# A nanobody against a bacterial DUF3223 protein, swap by swap

Let's begin with a methionine. It sat on a helix of our target, a bacterial DUF3223 domain-containing protein, offering a long, flexible side chain on a surface rich in small alanines. Every structure and effect described here came from computation rather than measurement.

The target: MVKKPITIGPHHFSKKGDAATFLKTMLHKYDVGDKVSAGDAAVLLAALALHPDAAAKMGAGITHFSVRSADFGSKCFWVNRIDGSTEKFSYKACIRG

The starting nanobody: QLQLVESGGGLVQPGGSLRLSCEASGFTESTYDMGWYRQAPGKQRELVAFIFAFGITIYADSVKGRFTISRDNAKNTVYLQMNSLRPEDTAIYYCAKYYLDGGGPPDGLLYYWGKGTPVTVSS

Computed backbone of the complex, before any changes:
């Protein structure tokens, strides 16, 4: 069985489960309606680089990330773009998990 | 002070090649989250290619296999090699850079743009 390491910006994880836990912990720092801090946004941008639809997620250019409600009362990160558009951002998709 | 300067645009026939350059100056925090967007007349600006500080590159589906982004850290420059050019690649190409600056908008990523370099692909 081969471990699947992953790197997100300056963060190296020996297995994807650790990266998932890291990003889940980041998400839980925020309440619905919050804007993600600049420091965490830089990490999320690095994670977005791994997303299968990264180019589409970037769109016209991301200004910030936010946290909104998702299915079944959970939370999710969202991208917010220069043109005012928004879109759900799944950190799990960045990890392919 | 903070500048992104594009060069290398021009007129080229379909199937031809061009190499765009973007030199970044005045940025004291050495981030290399840089890339290229383009805007054709009457269309929204769209991502073409982006290179992240940690070496990951992404491409729009429409340019995959034809365009290659690269960087020269010593020259603070990012390149876009555009091969097999098509008329639909005609646009103004803009260099863009994410840059975290304590003086910018609170809690936001800063986004800088060059003035653009026009590319025309025409018979």
């Amino acid at each position: 069985m081969v471990k699947k390491p992953i790197t997100i910006g300056p963060h190296h994880f020996s297995k994807k489960g650790d990266a998932a836990t890291f990003l889940k912990t980041m998400l839980h720092k925020y309440d619905v309606g919050d804007k993600v801090s600049a420091g965490d946004a830089a990490v999320l941008l690095a994670a977005l680089a791994l997303h299968p639809d990264a180019a589409a997620k970037m769109g016209a250019g991301i200004t910030h990330f936010s946290v909104r409600s998702a299915d079944f009362g959970s939370k999710c990160f969202w991208v917010n773009r220069i043109d005012g558009s928004t879109e759900k951002f799944s950190y799990k998709a960045c990890i392919r998990g | 002070q903070l500048q992104l300067v594009e060069s290398g645009g021009g007129l080229v026939q379909p199937g031809g090649s061009l190499r765009l350059s973007c030199e970044a100056s005045g940025f004291t925090e050495s981030t290399y989250d840089m890339g290229w967007y383009r805007q054709a007349p009457g269309k929204q600006r769209e991502l073409v290619a982006f290179i992240f500080a940690f070496g990951i590159t992404i491409y729009a589906d429409s340019v995959k296999g034809r365009f290659t982004i690269s960087r020269d850290n010593a020259k603070n420059t990012v390149y876009l090699q555009m091969n097999s050019l098509r008329p639909e690649d005609t646009a103004i190409y803009y260099c863009a850079k994410y840059y975290l600056d304590g003086g910018g908008p609170p809690d936001g990523l800063l986004y800088y743009w060059g003035k653009g370099t026009p590319v025309t692909v025409s018979s």

Numbering ran sequentially along each chain, with no antibody scheme. At the outset, binder L47, F50, F52 and Y98 gathered around target M58, while binder L109 paired its backbone with the target strand at T63. Each step was built on the best design so far, which I'll call the reference.

## Step 1: D33N, F50W, F54Y

The predicted affinity conferred by D33N, F50W and F54Y exceeded that of the start, and all three were carried forward. In CDR2, the larger W50 still lay against target M58, and Y54 against target G9 and P10. In CDR1, N33 gave up a charge and a faint contact with target L45. Framework Y37 gained a hydrogen bond to the backbone of target G59. Fuller cover of the methionine may have helped.

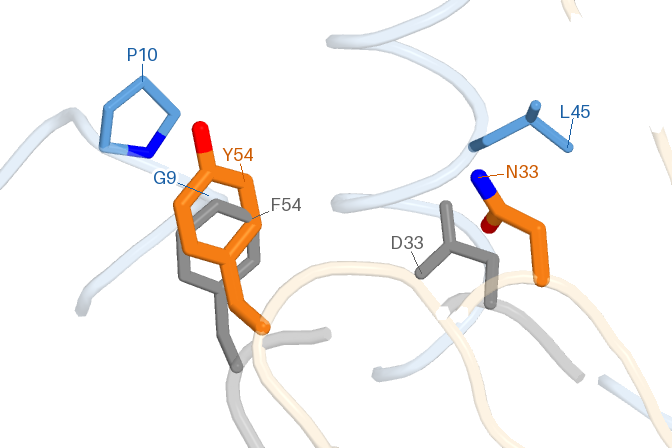
F54Y and D33N near target G9, P10 and L45, with old side chains gray, new ones orange and target residues blue. In every panel, a dashed line is a polar contact in that particular model; only those that persist from model to model count as bonds in the text.

## Step 2: Y54D, P106T

Owing to Y54D and P106T, the modelled complex strengthened and became the reference. D54 left target G9 and P10, only grazing A46 and A49, so a ring seemed dispensable there. In CDR3, the backbone of T106 hydrogen-bonded to target K35, though binder Y98 lost its bond to target I62. That trade didn't clearly explain the gain.

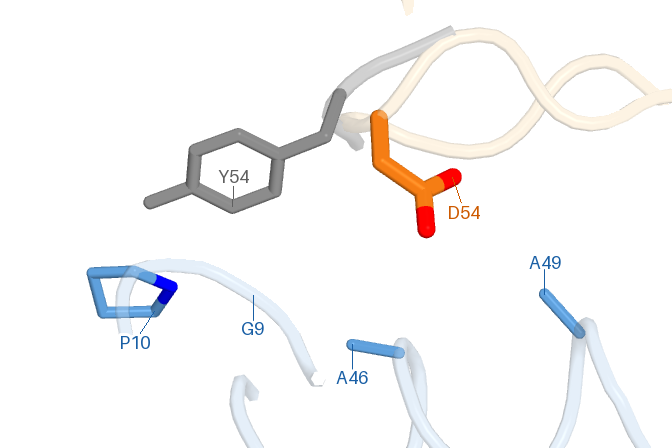
Y54D with target G9, P10, A46 and A49.

## Step 3: I56R, D107W, G108N

Swapped into the reference, I56R, D107W and G108N boosted predicted binding. In CDR2, R56 stayed against target A49 and L50 and added a hydrogen bond to the T7 backbone. In CDR3, W107 kept the aspartate's backbone bond to target K35, spread across K35, S37, A38, A41 and H64, and bonded to the V36 backbone.

Where glycine had merely brushed target T63, N108 rested on it and hydrogen-bonded to target K35 and H64. Binder T106 lost its bond, but the broad ring and new polar links plausibly outweighed that. This design became the reference.

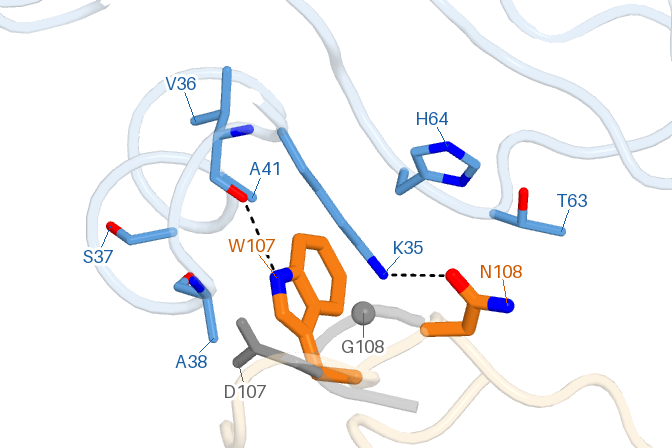
D107W and G108N with target K35 to A38, A41, T63 and H64.

## Step 4: I58V, P105Q, Y111F

With I58V, P105Q and Y111F, the predicted interface was far worse than that of the reference, which stood. In CDR2, the shorter V58 withdrew from target A49, A54 and A55. In CDR3, Q105 made no lasting contact, and F111, lacking a hydroxyl, lost the bond to the target I62 backbone. Binder W107 also lost both hydrogen bonds, suggesting that the disturbance spread.

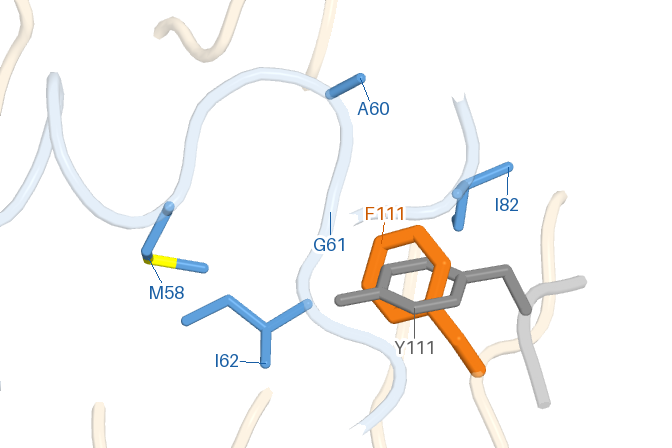
Y111F with target G61, I62 and I82.

## Step 5: W50L, I58V, W107L

If you made W50L, I58V and W107L, predicted binding went down sharply, so none was kept. L50 still met target M58, and this time V58 held its three target alanines. L107, however, only skimmed target K35 and T63, which made the loss of tryptophan's wide footprint the most visible suspect.

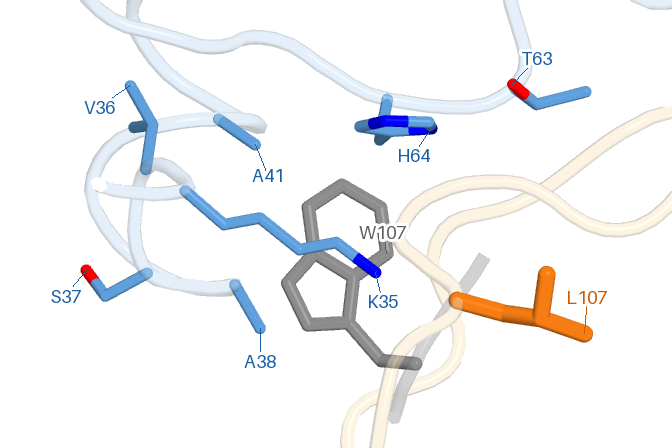
W107L with target K35 to A38, A41, T63 and H64.

## Step 6: R56K, N108S, Y111I

The computed affinity with R56K, N108S and Y111I trailed the reference by a wide margin. K56 reproduced arginine's contacts, so suspicion fell on CDR3. There S108, probably too short, lost the bonds to target K35 and H64, while I111 kept target I82 but let go of G61 and I62. The reference stayed.

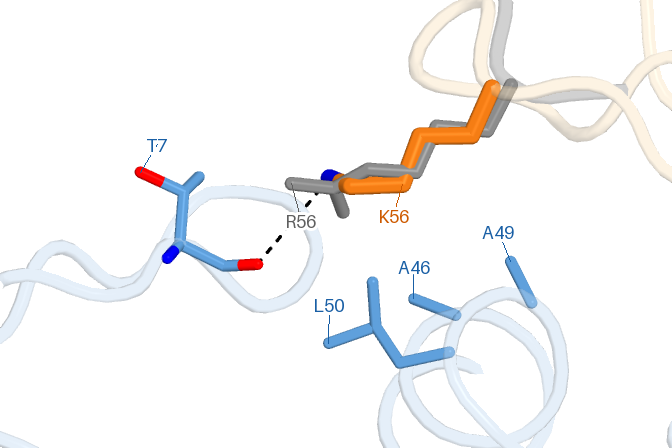
R56K with target T7, A49 and L50.

## Step 7: I58L, N108Q, Y111F

Owing to I58L, N108Q and Y111F, the modelled complex weakened greatly, and the swaps were dropped. L58 lost target A49, and F111 again lacked the bond to target I62. Q108 retained an amide but neither of asparagine's bonds. Since shorter and longer side chains had both lost them, exact reach seemed to matter.

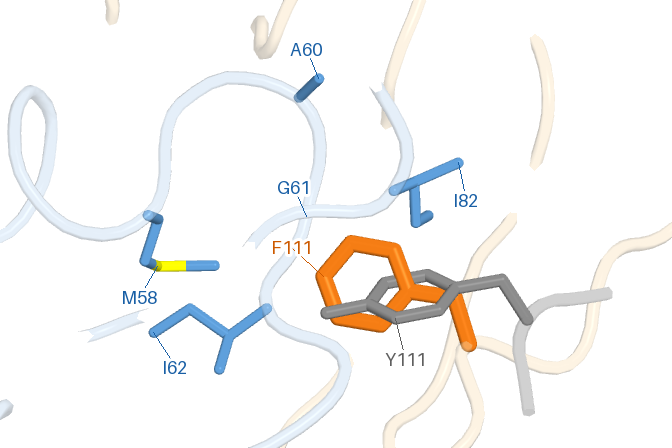
Y111F beside target G61, I62 and I82.

## Step 8: R56Y, Y59F

Swapped into the reference, R56Y and Y59F impaired predicted binding and were set aside. Y56 still leaned on target A49 and L50 but made no bond to the T7 backbone. CDR2 position 59 hardly met target A55 with either ring, leaving the arginine as the likelier loss.

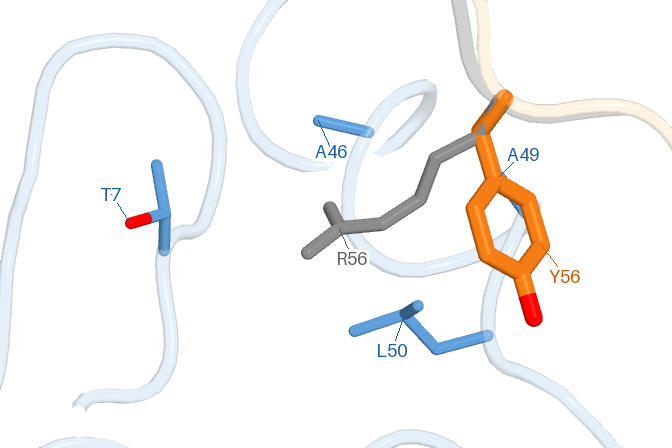
R56Y with target T7, A49 and L50.

## Step 9: I58M, Y98V, L109I

For I58M, Y98V and L109I, the computed interface came out far poorer, and the reference held. The binder's new methionine traded target A49 for target M58. In CDR3, V98 scarcely reached target L45, and I109 lost it while keeping the strand pairing. These beta-branched side chains probably left that hydrophobic leucine poorly covered.

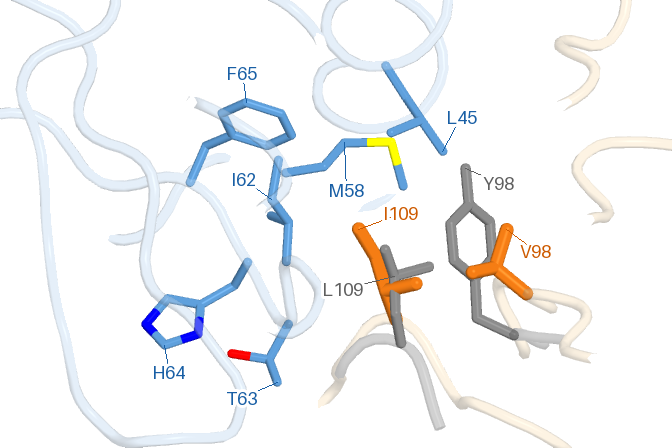
L109I and Y98V with target L45, M58, I62 and T63.

## Step 10: F52S, Y111L

If you made F52S and Y111L, expected binding fell, so neither went forward. In CDR2, F52 had covered target L48, A49 and M58, whereas the small, polar serine just grazed A49. L111 held only target G61, losing I82 and the I62 bond. Either missing ring could have accounted for the decline.

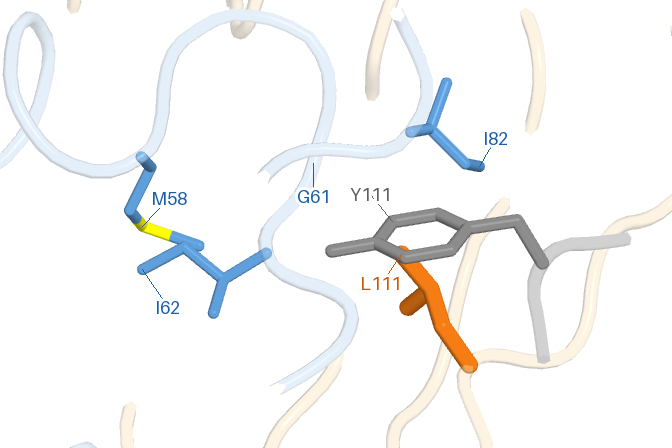
Y111L with target M58, G61, I62 and I82.

## Step 11: T31S, I58V, W107G

The predicted affinity conferred by T31S, I58V and W107G lagged behind the reference, which remained. CDR1 position 31 had no stable contact either way. V58 kept only target A54, and G107 had no side chain to lay across target S37, A38 and A41. The contacts didn't explain why this cost less than step 5.

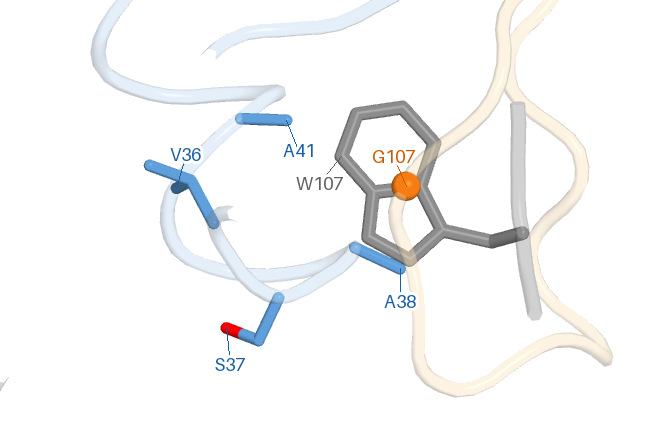
W107G with target V36, S37, A38 and A41, the old binder laid onto the new pose.

## Step 12: I58T, P105G

Owing to I58T and P105G, the modelled complex became much weaker, and both were discarded. T58 gained a bond to the target A55 backbone but lost A49, and binder R56 released target T7. P105 had only brushed target K35, and glycine made no steady contact. A less hydrophobic position 58 or a floppier CDR3 might have been responsible.

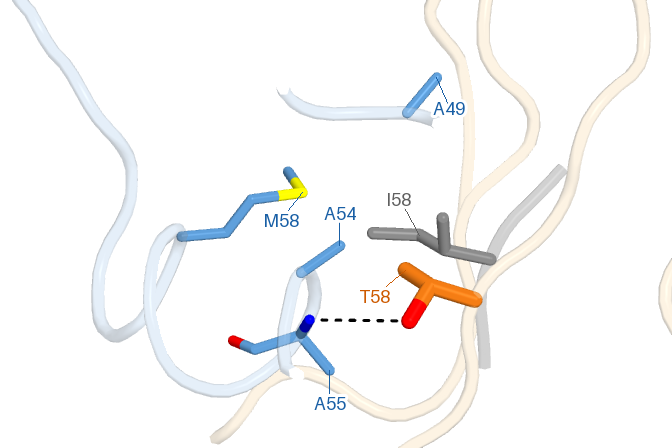
I58T with target A49, A54, A55 and M58.

## Step 13: F52L, R56G, L100D

Placed in the reference, F52L, R56G and L100D reduced predicted binding and were not retained. L52 touched target L45 and A49 but left L48 and M58. G56 lost the target T7 bond and nearly all its packing. In CDR3, D100 pulled away from target A38, whose methyl group presumably suited leucine better than a charge.

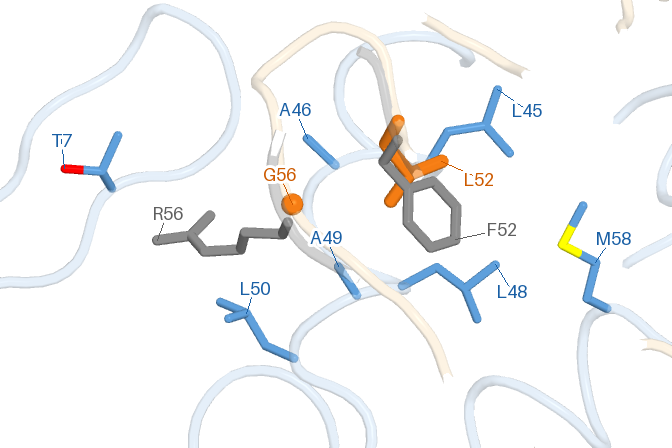
F52L and R56G with target T7, L45, L48, A49, L50 and M58.

## Step 14: W50L, I58R, W107Y

With W50L, I58R and W107Y, the predicted interface fell far below the reference, which stayed. Y107 preserved tryptophan's contacts, pointing toward CDR2. There R58 bonded to the backbones of target A49 and H51 but stopped packing against A49 and A55. L50 still met target M58, yet, as in step 5, binder Y37 lost its bonds to target G59 and G61.

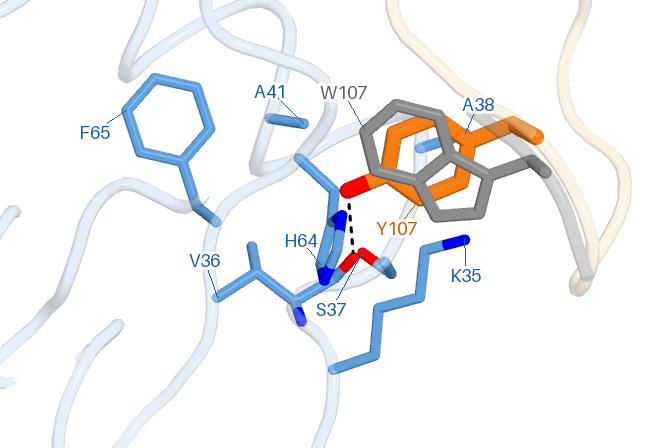
W107Y with target K35 to A38, A41 and H64.

## Step 15: W50F, R56V

If you made W50F and R56V, predicted binding dropped, leaving the reference in place. V56 kept target A49 but lost L50, and its side chain could not hydrogen-bond to target T7. F50 stayed on target M58, but binder Y37, F52 and I58 each shed a contact, hinting that tryptophan's bulk had supported its neighbours.

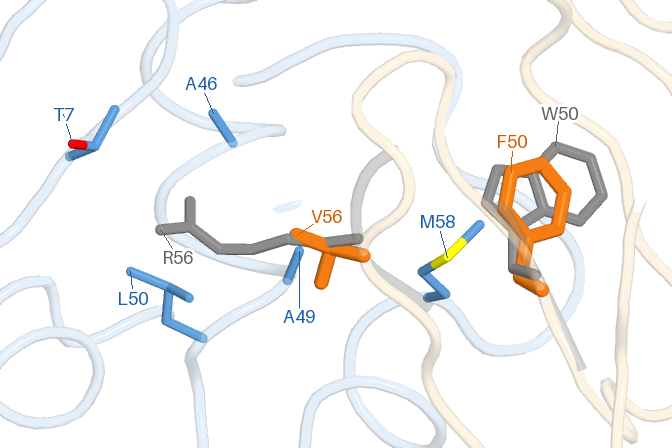
R56V and W50F with target T7, A49, L50 and M58.

## Step 16: W50Y, P105D, L109W

The computed affinity with W50Y, P105D and L109W fell far short of the reference, and none was adopted. Yet Y50 still met target M58, the D105 backbone bonded to target K35, and W109 added target A41 and F65 to leucine's contacts. Binder Y37 lost both hydrogen bonds, so perhaps the new rings shifted the fit.

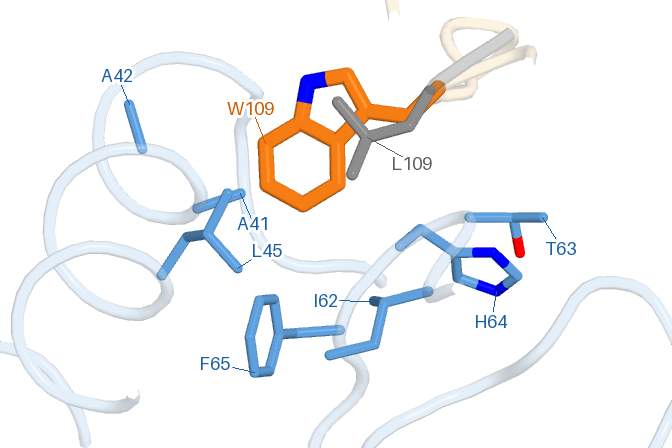
L109W with target A41, L45, I62, T63 and F65.

## Step 17: Y98P, L109R, Y111L

Owing to Y98P, L109R and Y111L, the modelled complex weakened severely, and the reference stood. P98 still touched target L45, but R109 lost L45, I62 and the backbone pairing with T63, and L111 only skimmed target G61 and I62. A charge facing hydrophobic residues, with a proline constraining the loop, may have unseated CDR3.

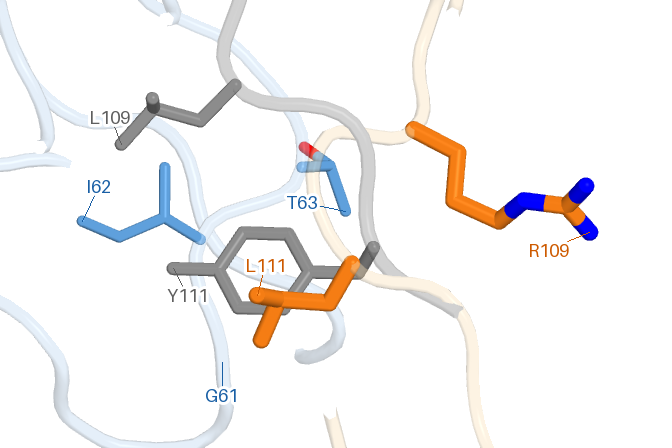
Y111L and L109R with target G61, I62 and T63, the old binder laid onto the new pose.

## What the predictions favored

The best design came from step 3 and was predicted to bind far better than the start. It carried D33N, F50W, F54D, I56R, P106T, D107W and G108N.

Its sequence: QLQLVESGGGLVQPGGSLRLSCEASGFTESTYNMGWYRQAPGKQRELVAWIFADGRTIYADSVKGRFTISRDNAKNTVYLQMNSLRPEDTAIYYCAKYYLDGGGPTWNLLYYWGKGTPVTVSS

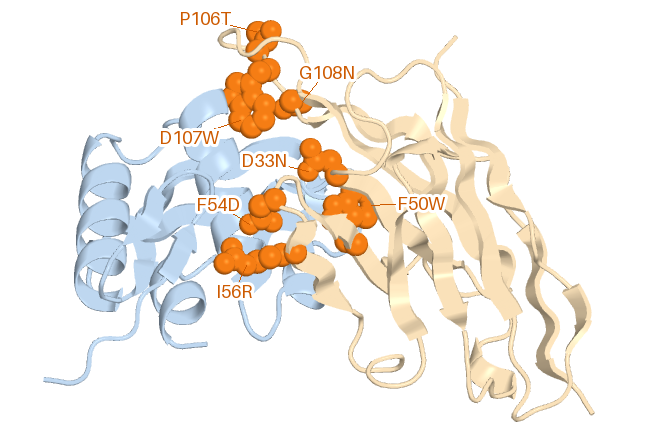
The final complex, target pale blue and binder pale orange, with side chains that differ from the start as orange spheres.

So what did this target want? Swaps always came in groups, so each preference was an inference. On the target's helical face, the predictions favored hydrophobic cover: binder W50 and F52, with framework L47, around target M58, and binder I58 across the alanines. At the edge, they favored binder R56, which combined packing with a bond to target T7.

In CDR3, they favored a broad aromatic at 107, asparagine at 108 to reach target K35 and H64, and Y98 and L109 over target L45, with L109 paired to the strand. Binder Y37 and Y111 supplied hydroxyls suited to the backbone of the target's G59 to I62 loop.

The changes to avoid were shrinking those rings, removing the hydroxyl at 111, altering the reach of 108, and replacing binder R56, I58 or L109, even with close relatives.